Editing a minibinder against a Streptosporangiales anti-sigma factor antagonist

The starting design was an 80-residue helical minibinder that laid its second and third helices across a mostly helical face of its target, an anti-sigma factor antagonist from Streptosporangiales. Every structure, gain, loss and neutral result described here was computed rather than measured.

Target sequence, possibly one domain of the protein: MPGGSATTTMTTMIAQDGESERPRSLTLTSRVVDGITVIAVDGLLDATTREEFAEFLSQAGPALILDLAGVTFMDSRALGLIVHRWQTTLSSGGRFALIGVDYARARVIWITGLAERLPLHDSLEEALAALA

Starting design: SLRERLIEALKEILEKLKALAEKTKNSDKKDQIKFFIDLLEDAIERARRGEPTVEDLELIKAYFASRLDRFEAEVAAEFQ

Predicted complex (target, then binder):
């Protein structure tokens, strides 16, 4: 295989032994409950995690609950991705809800004025009932 | 002042969103853009009253600039 030096980065000996390098930046999990996709977001929603978050959102089905309870920080671009998914879900006849929104960790939702317009619910059970 | 410059930047974004709403051929996208026009008009009014801090105004500007960039790309794609 040509390009072994550049294209074989997966076999490069850059691994540093002895380091625990697993700081929590973003964890995304999903599950399906009664035909509704529930995505739980834990960690940071910023430029370093944006592509991963966007890709995960794009693969969700037409009925989505986004659980932000584990979010420790959210920037304006991440909020943009969330609102974009909401708008495209509505345009396609799908269903969308947000839960776990906390003012202290997601201030951007309030200072933009979005808190009063987004489909926020107090609990997973309420969101599931609303989307049923 | 920095606050005044941020408010002017928000007004520029608003004018560009309005132009995109008139330009798009997609009625769903027009409604989506109009949502942000209304939201941004409210944000500009609050900013004129001094309610958000300058730091919060920077976050507000970043949010709406990101939305403008996306809609500019999507509307441009309609004409290719």
């Amino acid at each position: 295989m040509p390009g072994g030096s550049a294209t074989t980065t997966m076999t490069t000996m850059i691994a540093q032994d002895g380091e625990s390098e697993r700081p929590r930046s973003l964890t995304l999990t999903s599950r399906v409950v009664d035909g509704i996709t529930v995505i739980a977001v834990d960690g940071l929603l910023d430029a370093t995690t944006r592509e991963e978050f966007a890709e995960f959102l794009s693969q969700a089905g037409p009925a989505l609950i986004l659980d932000l309870a584990g979010v420790t920080f959210m920037d304006s671009r991440a909020l943009g991705l969330i609102v974009h998914r909401w708008q495209t879900t509505l345009s396609s006849g799908g269903r969308f809800a947000l839960i776990g929104v906390d003012y202290a960790r997601a201030r951007v939702i309030w200072i933009t004025g979005l808190a009063e317009r987004l489909p926020l619910h107090d609990s997973l059970e309420e969101a599931l009932a609303a989307l049923a | 002042s920095l606050r005044e410059r941020l408010i002017e930047a928000l007004k520029e974004i608003l004018e560009k969103l309005k132009a995109l709403a008139e330009k798009t051929k997609n009625s769903d996208k027009k409604d989506q853009i109009k949502f942000f026009i209304d939201l941004l008009e409210d944000a500009i009014e609050r900013a004129r009253r001094g309610e958000p801090t300058v730091e919060d105004l920077e976050l507000i500007k970043a949010y709406f600039a990101s939305r403008l960039d996306r809609f500019e790309a999507e509307v441009a794609a309609e004409f290719q």

On binder helix 2, Gln32, Phe35 and Phe36 covered the target stretch from Val83 to Ser91. Leu39 lay against target Thr112, Gly113, Leu114 and Arg117, and Asp42 formed a salt bridge with that arginine. Binder Arg46, Asp56, Leu59 and Ile60 gathered around target Ile111, while Tyr63, Arg67 and Arg70 on helix 3 followed the target helix from Ser76 to His84.

Each mutant was made from the best design so far, called the template, and compared with it. Residues belong to the binder unless marked as the target's.

1. Arg46Glu with Arg70Lys reduced predicted binding. Arg46, on helix 2, had donated a hydrogen bond to the backbone of target Ile111, whereas glutamate made no lasting contact. Lys70 stayed against target His84 and added a hydrogen bond to it, and Tyr63 gained a backbone hydrogen bond with target Ser76. The change at position 46 may have outweighed these additions, although neither edit was tested alone.

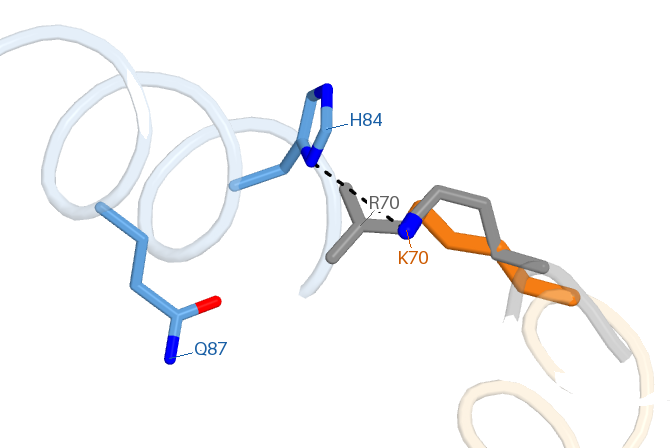
Arg70Lys beside target His84 and Gln87, with the old side chain in gray, the new one in orange and target residues in blue. Only one of the repeated predictions is pictured each time, with dashes for its possible hydrogen bonds; the text goes by what most predictions agree on, which may be fewer bonds.

2. Asp28Ile, Asp56Trp and Arg67His together brought a large predicted loss. In the template, Asp28 only grazed target Ser91, Asp56 paired with target Arg107 and touched Ile111, and Arg67 hydrogen-bonded to the backbone of target Gly80. The mutant could not be placed reliably on the target, so its contacts were unknown. Replacing a salt-bridging carboxylate with a bulky indole was one plausible cause.

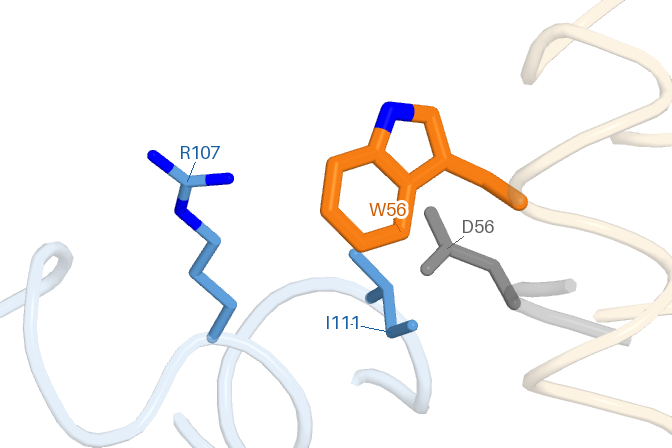
Asp56Trp with target Arg107 and Ile111.

3. Arg46Ile alone was predicted to be severely damaging. It removed the side chain that bonded to the backbone of target Ile111, and no dependable binding arrangement emerged. Isoleucine is short, branched and has no side-chain donor. Glutamate had also given up that bond in the first mutant at a smaller cost, however, so the missing contact did not explain the size of this loss.

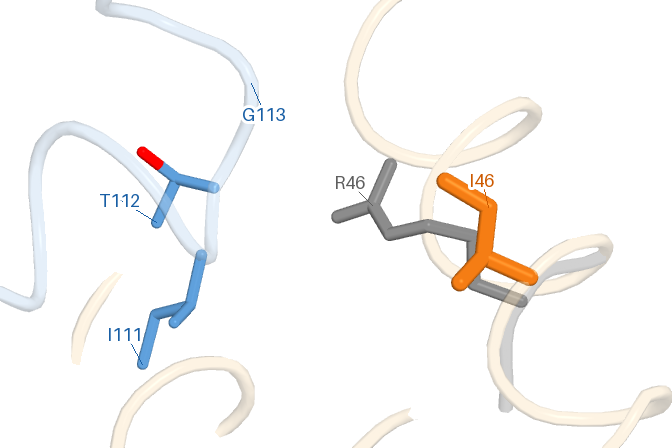
Arg46Ile with target Ile111, Thr112 and Gly113.

4. Tyr63Phe improved predicted binding and became the template. The ring on helix 3 kept its contacts with target Ser76, Leu79, Gly80, Thr112 and Leu114 and now also reached Val83, while Leu59 picked up target Val108. Only a hydroxyl had been removed. This largely nonpolar site probably suited a plain ring because burying a hydroxyl without a good partner costs energy.

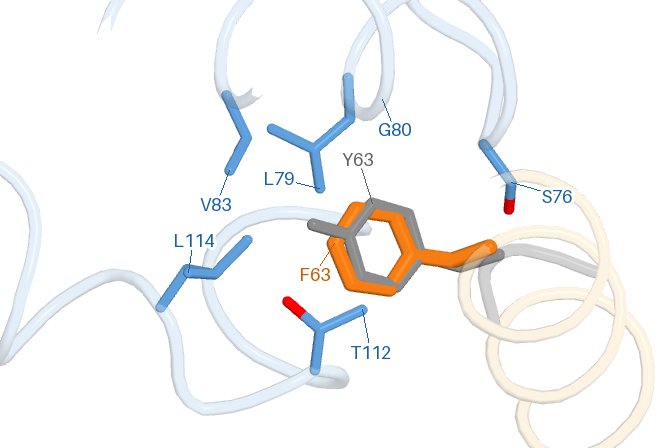
Tyr63Phe among target Ser76, Leu79, Gly80, Val83, Thr112 and Leu114.

5. Combining Phe35Leu, Ile60Phe and Arg70Asp greatly reduced predicted binding. Leu35 retained target Trp86 and Arg117 but lost Leu114. The larger Phe60 touched target Thr112 as well as Ile111, and Asp70 exchanged target His84 for a salt bridge with Arg77. Elsewhere, Leu39 lost target Thr112 and Leu59 lost target Val108. Extra bulk at position 60 may have disturbed its neighbors, but the effects of the three edits could not be separated.

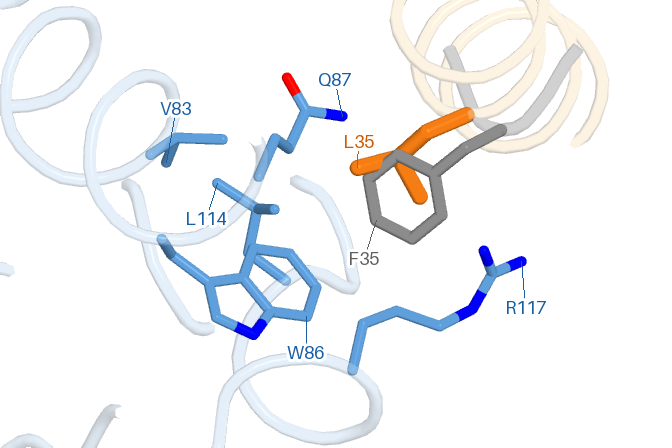
Phe35Leu with target Val83, Trp86, Gln87, Leu114 and Arg117.

6. Ala43Arg with Ala62Val gave a predicted gain, and both were carried forward. Ala43 had made no stable contact, but arginine reached from helix 2 to bond with the backbone of target Ile111 and lie along Thr112 and Gly113. Val62 firmed up a marginal contact with target Ser76, and Asp28 settled against target Ser91. Meanwhile, Arg46 gave up its backbone bond, Leu39 lost target Thr112 and Leu59 lost target Val108. Arg43 seemed to take over from Arg46 at this target helix end, where exposed carbonyls can welcome a positive donor, though either edit could have supplied the gain.

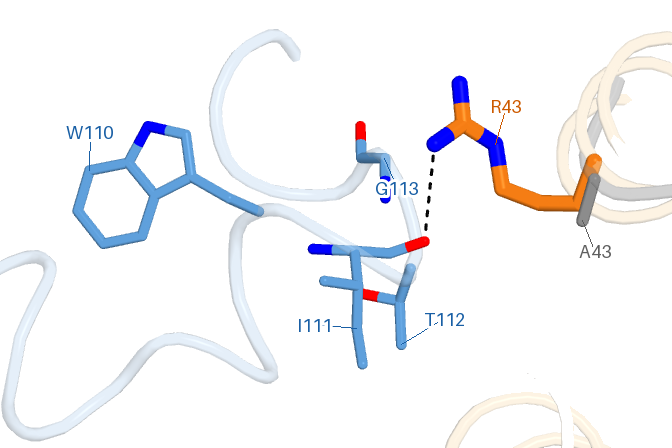
Ala43Arg with target Trp110, Ile111, Thr112 and Gly113.

7. Leu39Gln and Val62His were predicted to be damaging as a pair. Gln39 kept target Leu114 and hydrogen-bonded to Arg117 but lost Gly113, and His62 only skimmed target Ser76. Leu59 also lost its backbone bond to that serine, and Phe63 withdrew from target Gly80 and Val83. Polar replacements for two aliphatic side chains apparently loosened the fit by more than a new hydrogen bond could repay.

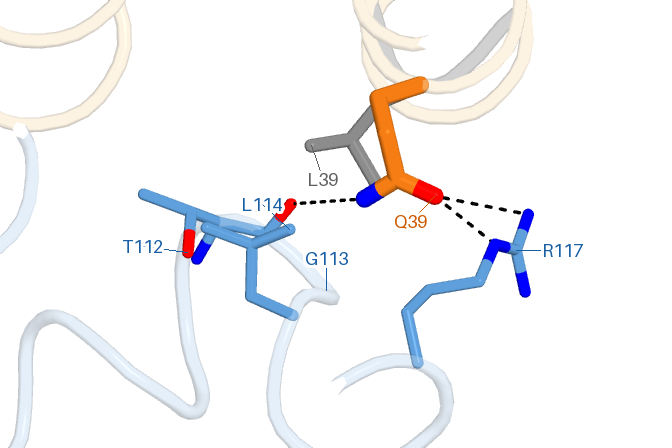
Leu39Gln with target Thr112, Gly113, Leu114 and Arg117.

8. With Arg43Gln and Arg70Thr, predicted binding was reduced. Gln43 bonded to the backbone of target Thr112 instead of Ile111 and no longer touched Gly113. The short Thr70 lost the hydrogen bond and close contact that arginine had with target His84. Phe63 slipped off target Val83, while Asp42 recovered a salt bridge to target Arg117 that the template lacked. Either shortened side chain could have contributed to the loss.

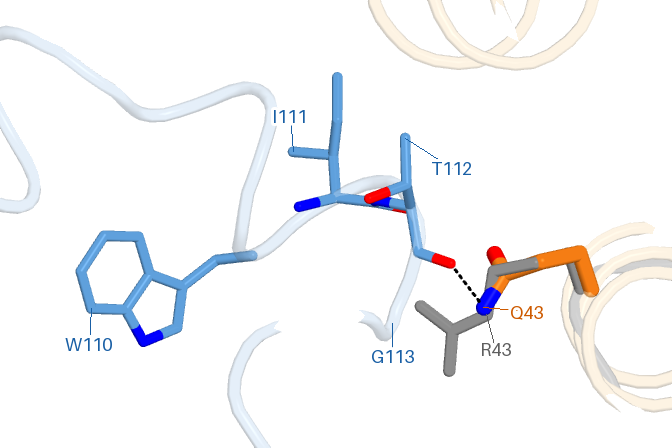
Arg43Gln with target Trp110, Ile111, Thr112 and Gly113.

9. Asn26Asp, Asp28Asn and Pro52Phe left predicted binding essentially unchanged, and the template stayed. Loop position 26 had no persistent target contact in either form. Asn28 let go of target Ser91, while Phe52 reached from a loop to target Ile111, which proline had not engaged. These changes may have offset each other, or each may have mattered little.

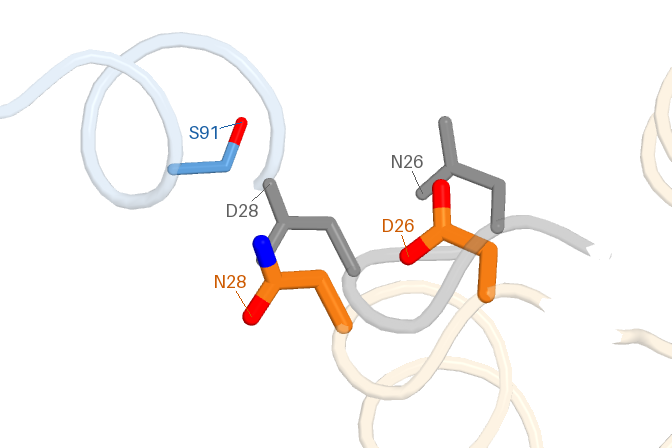
Asp28Asn and Asn26Asp with target Ser91.

10. Gln32Asn, Asp42Lys and Ala76Ser were predicted to be tolerated but were not kept. The shorter Asn32 still touched target Gln87 but lost the hydrogen bonds to it and to target Ser91, which Asp28 also left. Lys42 put a like charge near target Arg117, while Asp38 formed a salt bridge with that arginine. Binder position 76 stayed out of contact. Arg43 shifted its bond to the backbone of target Thr112, leaving Gly113, and Leu59 regained target Val108. Such rearrangements may have absorbed the losses.

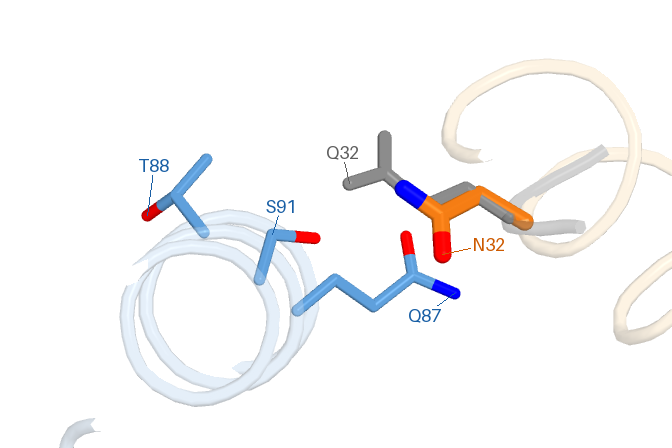
Gln32Asn with target Gln87, Thr88 and Ser91.

11. Phe36Ile, Pro52Phe and Leu59Ala were predicted to be advantageous, and all three entered the template. Ile36 only brushed target Val83 and Gln87, where the ring had rested. Arg67 now lay against target Val83 and His84 and bonded to Gln87 instead of the Gly80 backbone. Ala59 kept its backbone bond with target Ser76 but released Ile111, which Phe52 now touched, and Phe63 lost target Ser76. Since Pro52Phe had brought no gain in mutant 9, the smaller side chains perhaps helped by making room for their neighbors.

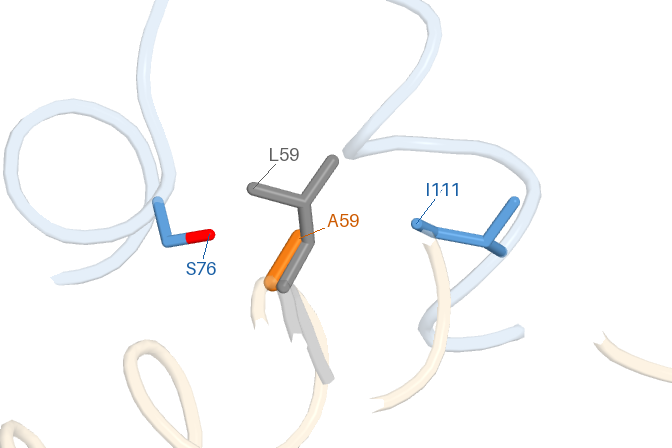
Leu59Ala with target Ser76 and Ile111.

12. Glu12Arg, Phe35Val and Arg70Thr produced no clear predicted gain or loss and were not retained. Position 12, on helix 1, stayed clear of the target. Val35 gave up the ring's contacts with target Trp86 and Leu114 and merely grazed Gln87 and Arg117. Thr70 touched target His84 without arginine's hydrogen bond, and Arg43 traded target Gly113 for a bond to the Trp110 backbone. Phe35 seemed less important than its contacts suggested.

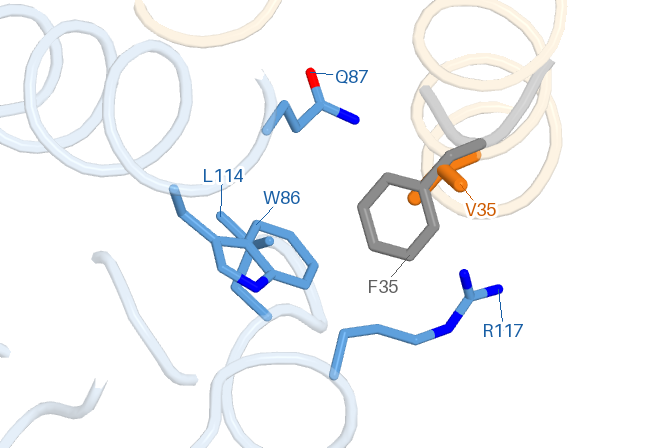
Phe35Val with target Trp86, Gln87, Leu114 and Arg117.

13. After Phe35Asp and Arg70Ser, predicted binding was about unchanged, so the template stood. Asp35 made only glancing contact with target Gln87 and Arg117, as did Ser70 with target His84. No new contacts explained this tolerance. Both positions appeared dispensable in this template, which cast some suspicion on Ile60Phe in mutant 5, although that mutant had a different background.

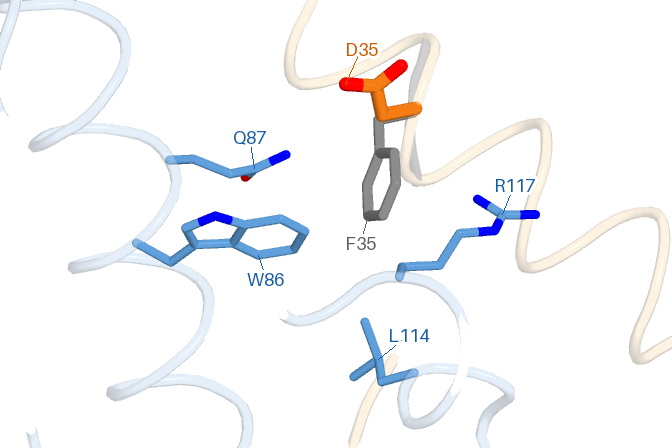
Phe35Asp with target Trp86, Gln87, Leu114 and Arg117.

14. Gln32Thr, Phe52Ile and Arg67His caused a large predicted loss. Thr32 still touched target Gln87 but lost the hydrogen bonds to it and to target Ser91, and Ile52 fell short of target Ile111. His67 kept target Gly80 and Val83 but lost His84 and the bond to Gln87. Similar losses at position 32 had been tolerated in mutant 10, making positions 52 and 67 likelier causes. Removing the bonds from both partners of target Gln87 at once may also have mattered.

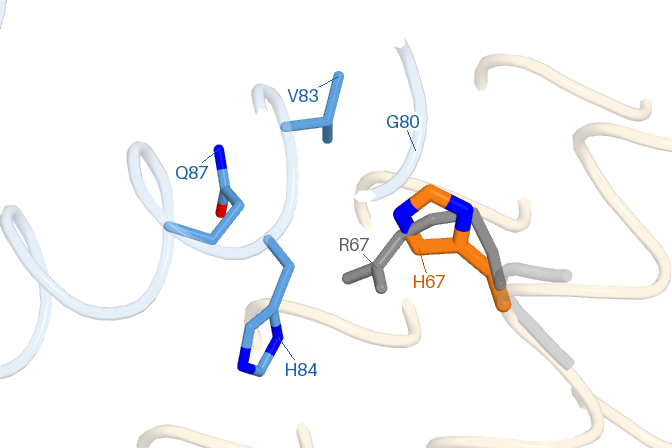
Arg67His with target Gly80, Val83, His84 and Gln87.

15. Arg5Glu with Arg43Gln was predicted to be tolerated, without displacing the template. Position 5, on helix 1, did not engage the target. As in mutant 8, Gln43 moved the backbone bond from target Ile111 to Thr112, and Asp42 paired with target Arg117. Arg67 lost target Val83. Glutamine therefore seemed an adequate donor here, and the earlier loss may have depended on Arg70Thr or on the older template.

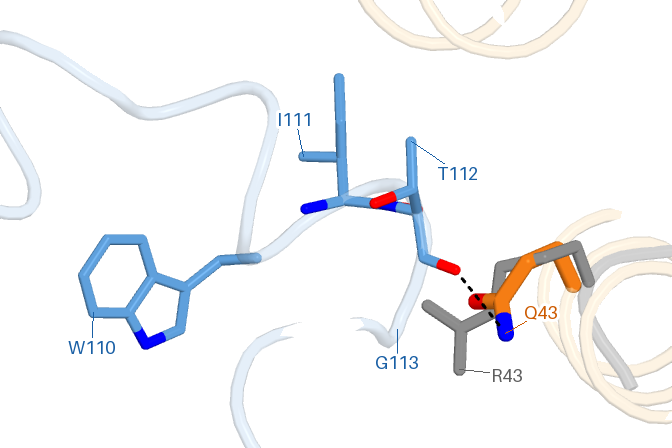
Arg43Gln beside target Trp110, Ile111, Thr112 and Gly113.

16. Asp28Gln alone left predicted binding effectively unchanged and was not adopted. Glutamine preserved the contact with target Ser91 and added a hydrogen bond to its backbone. At the rim of an interface, such a bond probably does little more than replace one with water.

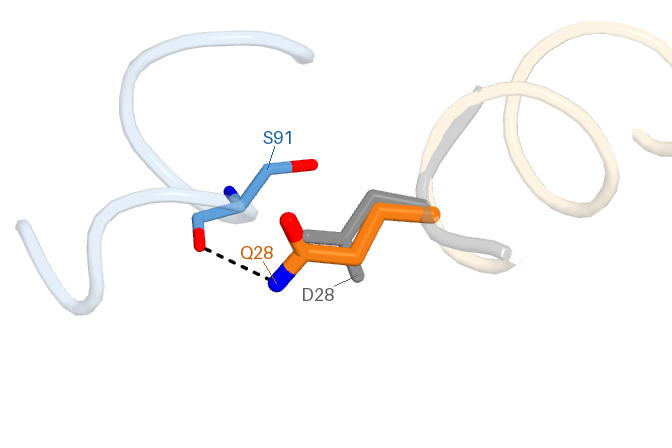
Asp28Gln with target Ser91.

The best design was mutant 11, which carried Phe36Ile, Ala43Arg, Pro52Phe, Leu59Ala, Ala62Val and Tyr63Phe. Its predicted binding was greatly improved over the start, and its interface was modelled with confidence.

Final design: SLRERLIEALKEILEKLKALAEKTKNSDKKDQIKFIIDLLEDRIERARRGEFTVEDLEAIKVFFASRLDRFEAEVAAEFQ

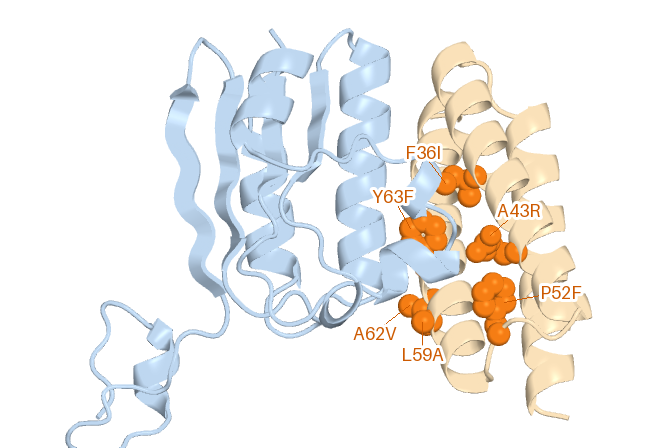
The final complex, with the target in pale blue, the binder in pale orange and side chains that differ from the start as orange spheres.

The predictions favored a nonpolar center, with Phe63 against target Leu79, Gly80, Val83, Thr112 and Leu114, flanked by Leu39 near target Leu114 and Val62 at target Ser76. Only the preference for phenylalanine over tyrosine was isolated as a gain. Around target Ile111, the favored arrangement combined aromatic Phe52, aliphatic Ile60 and a small Ala59, with acidic Asp56 facing target Arg107.

They also favored long hydrogen-bond donors on either side: arginine, or glutamine in the last template, at position 43 for the target backbone at Ile111 and Thr112, and Arg67 for target Gln87, accompanied by the smaller Ile36. Positions 28, 32, 35, 42 and 70 accepted substitutions in at least one template, but those mutants offered no predicted gain.

The clearest edit to avoid was Arg46Ile in the starting design. Evidence from combined edits also argued against histidine at 67, bulky aromatics at 56 or 60, and polar replacements at 39 and 62.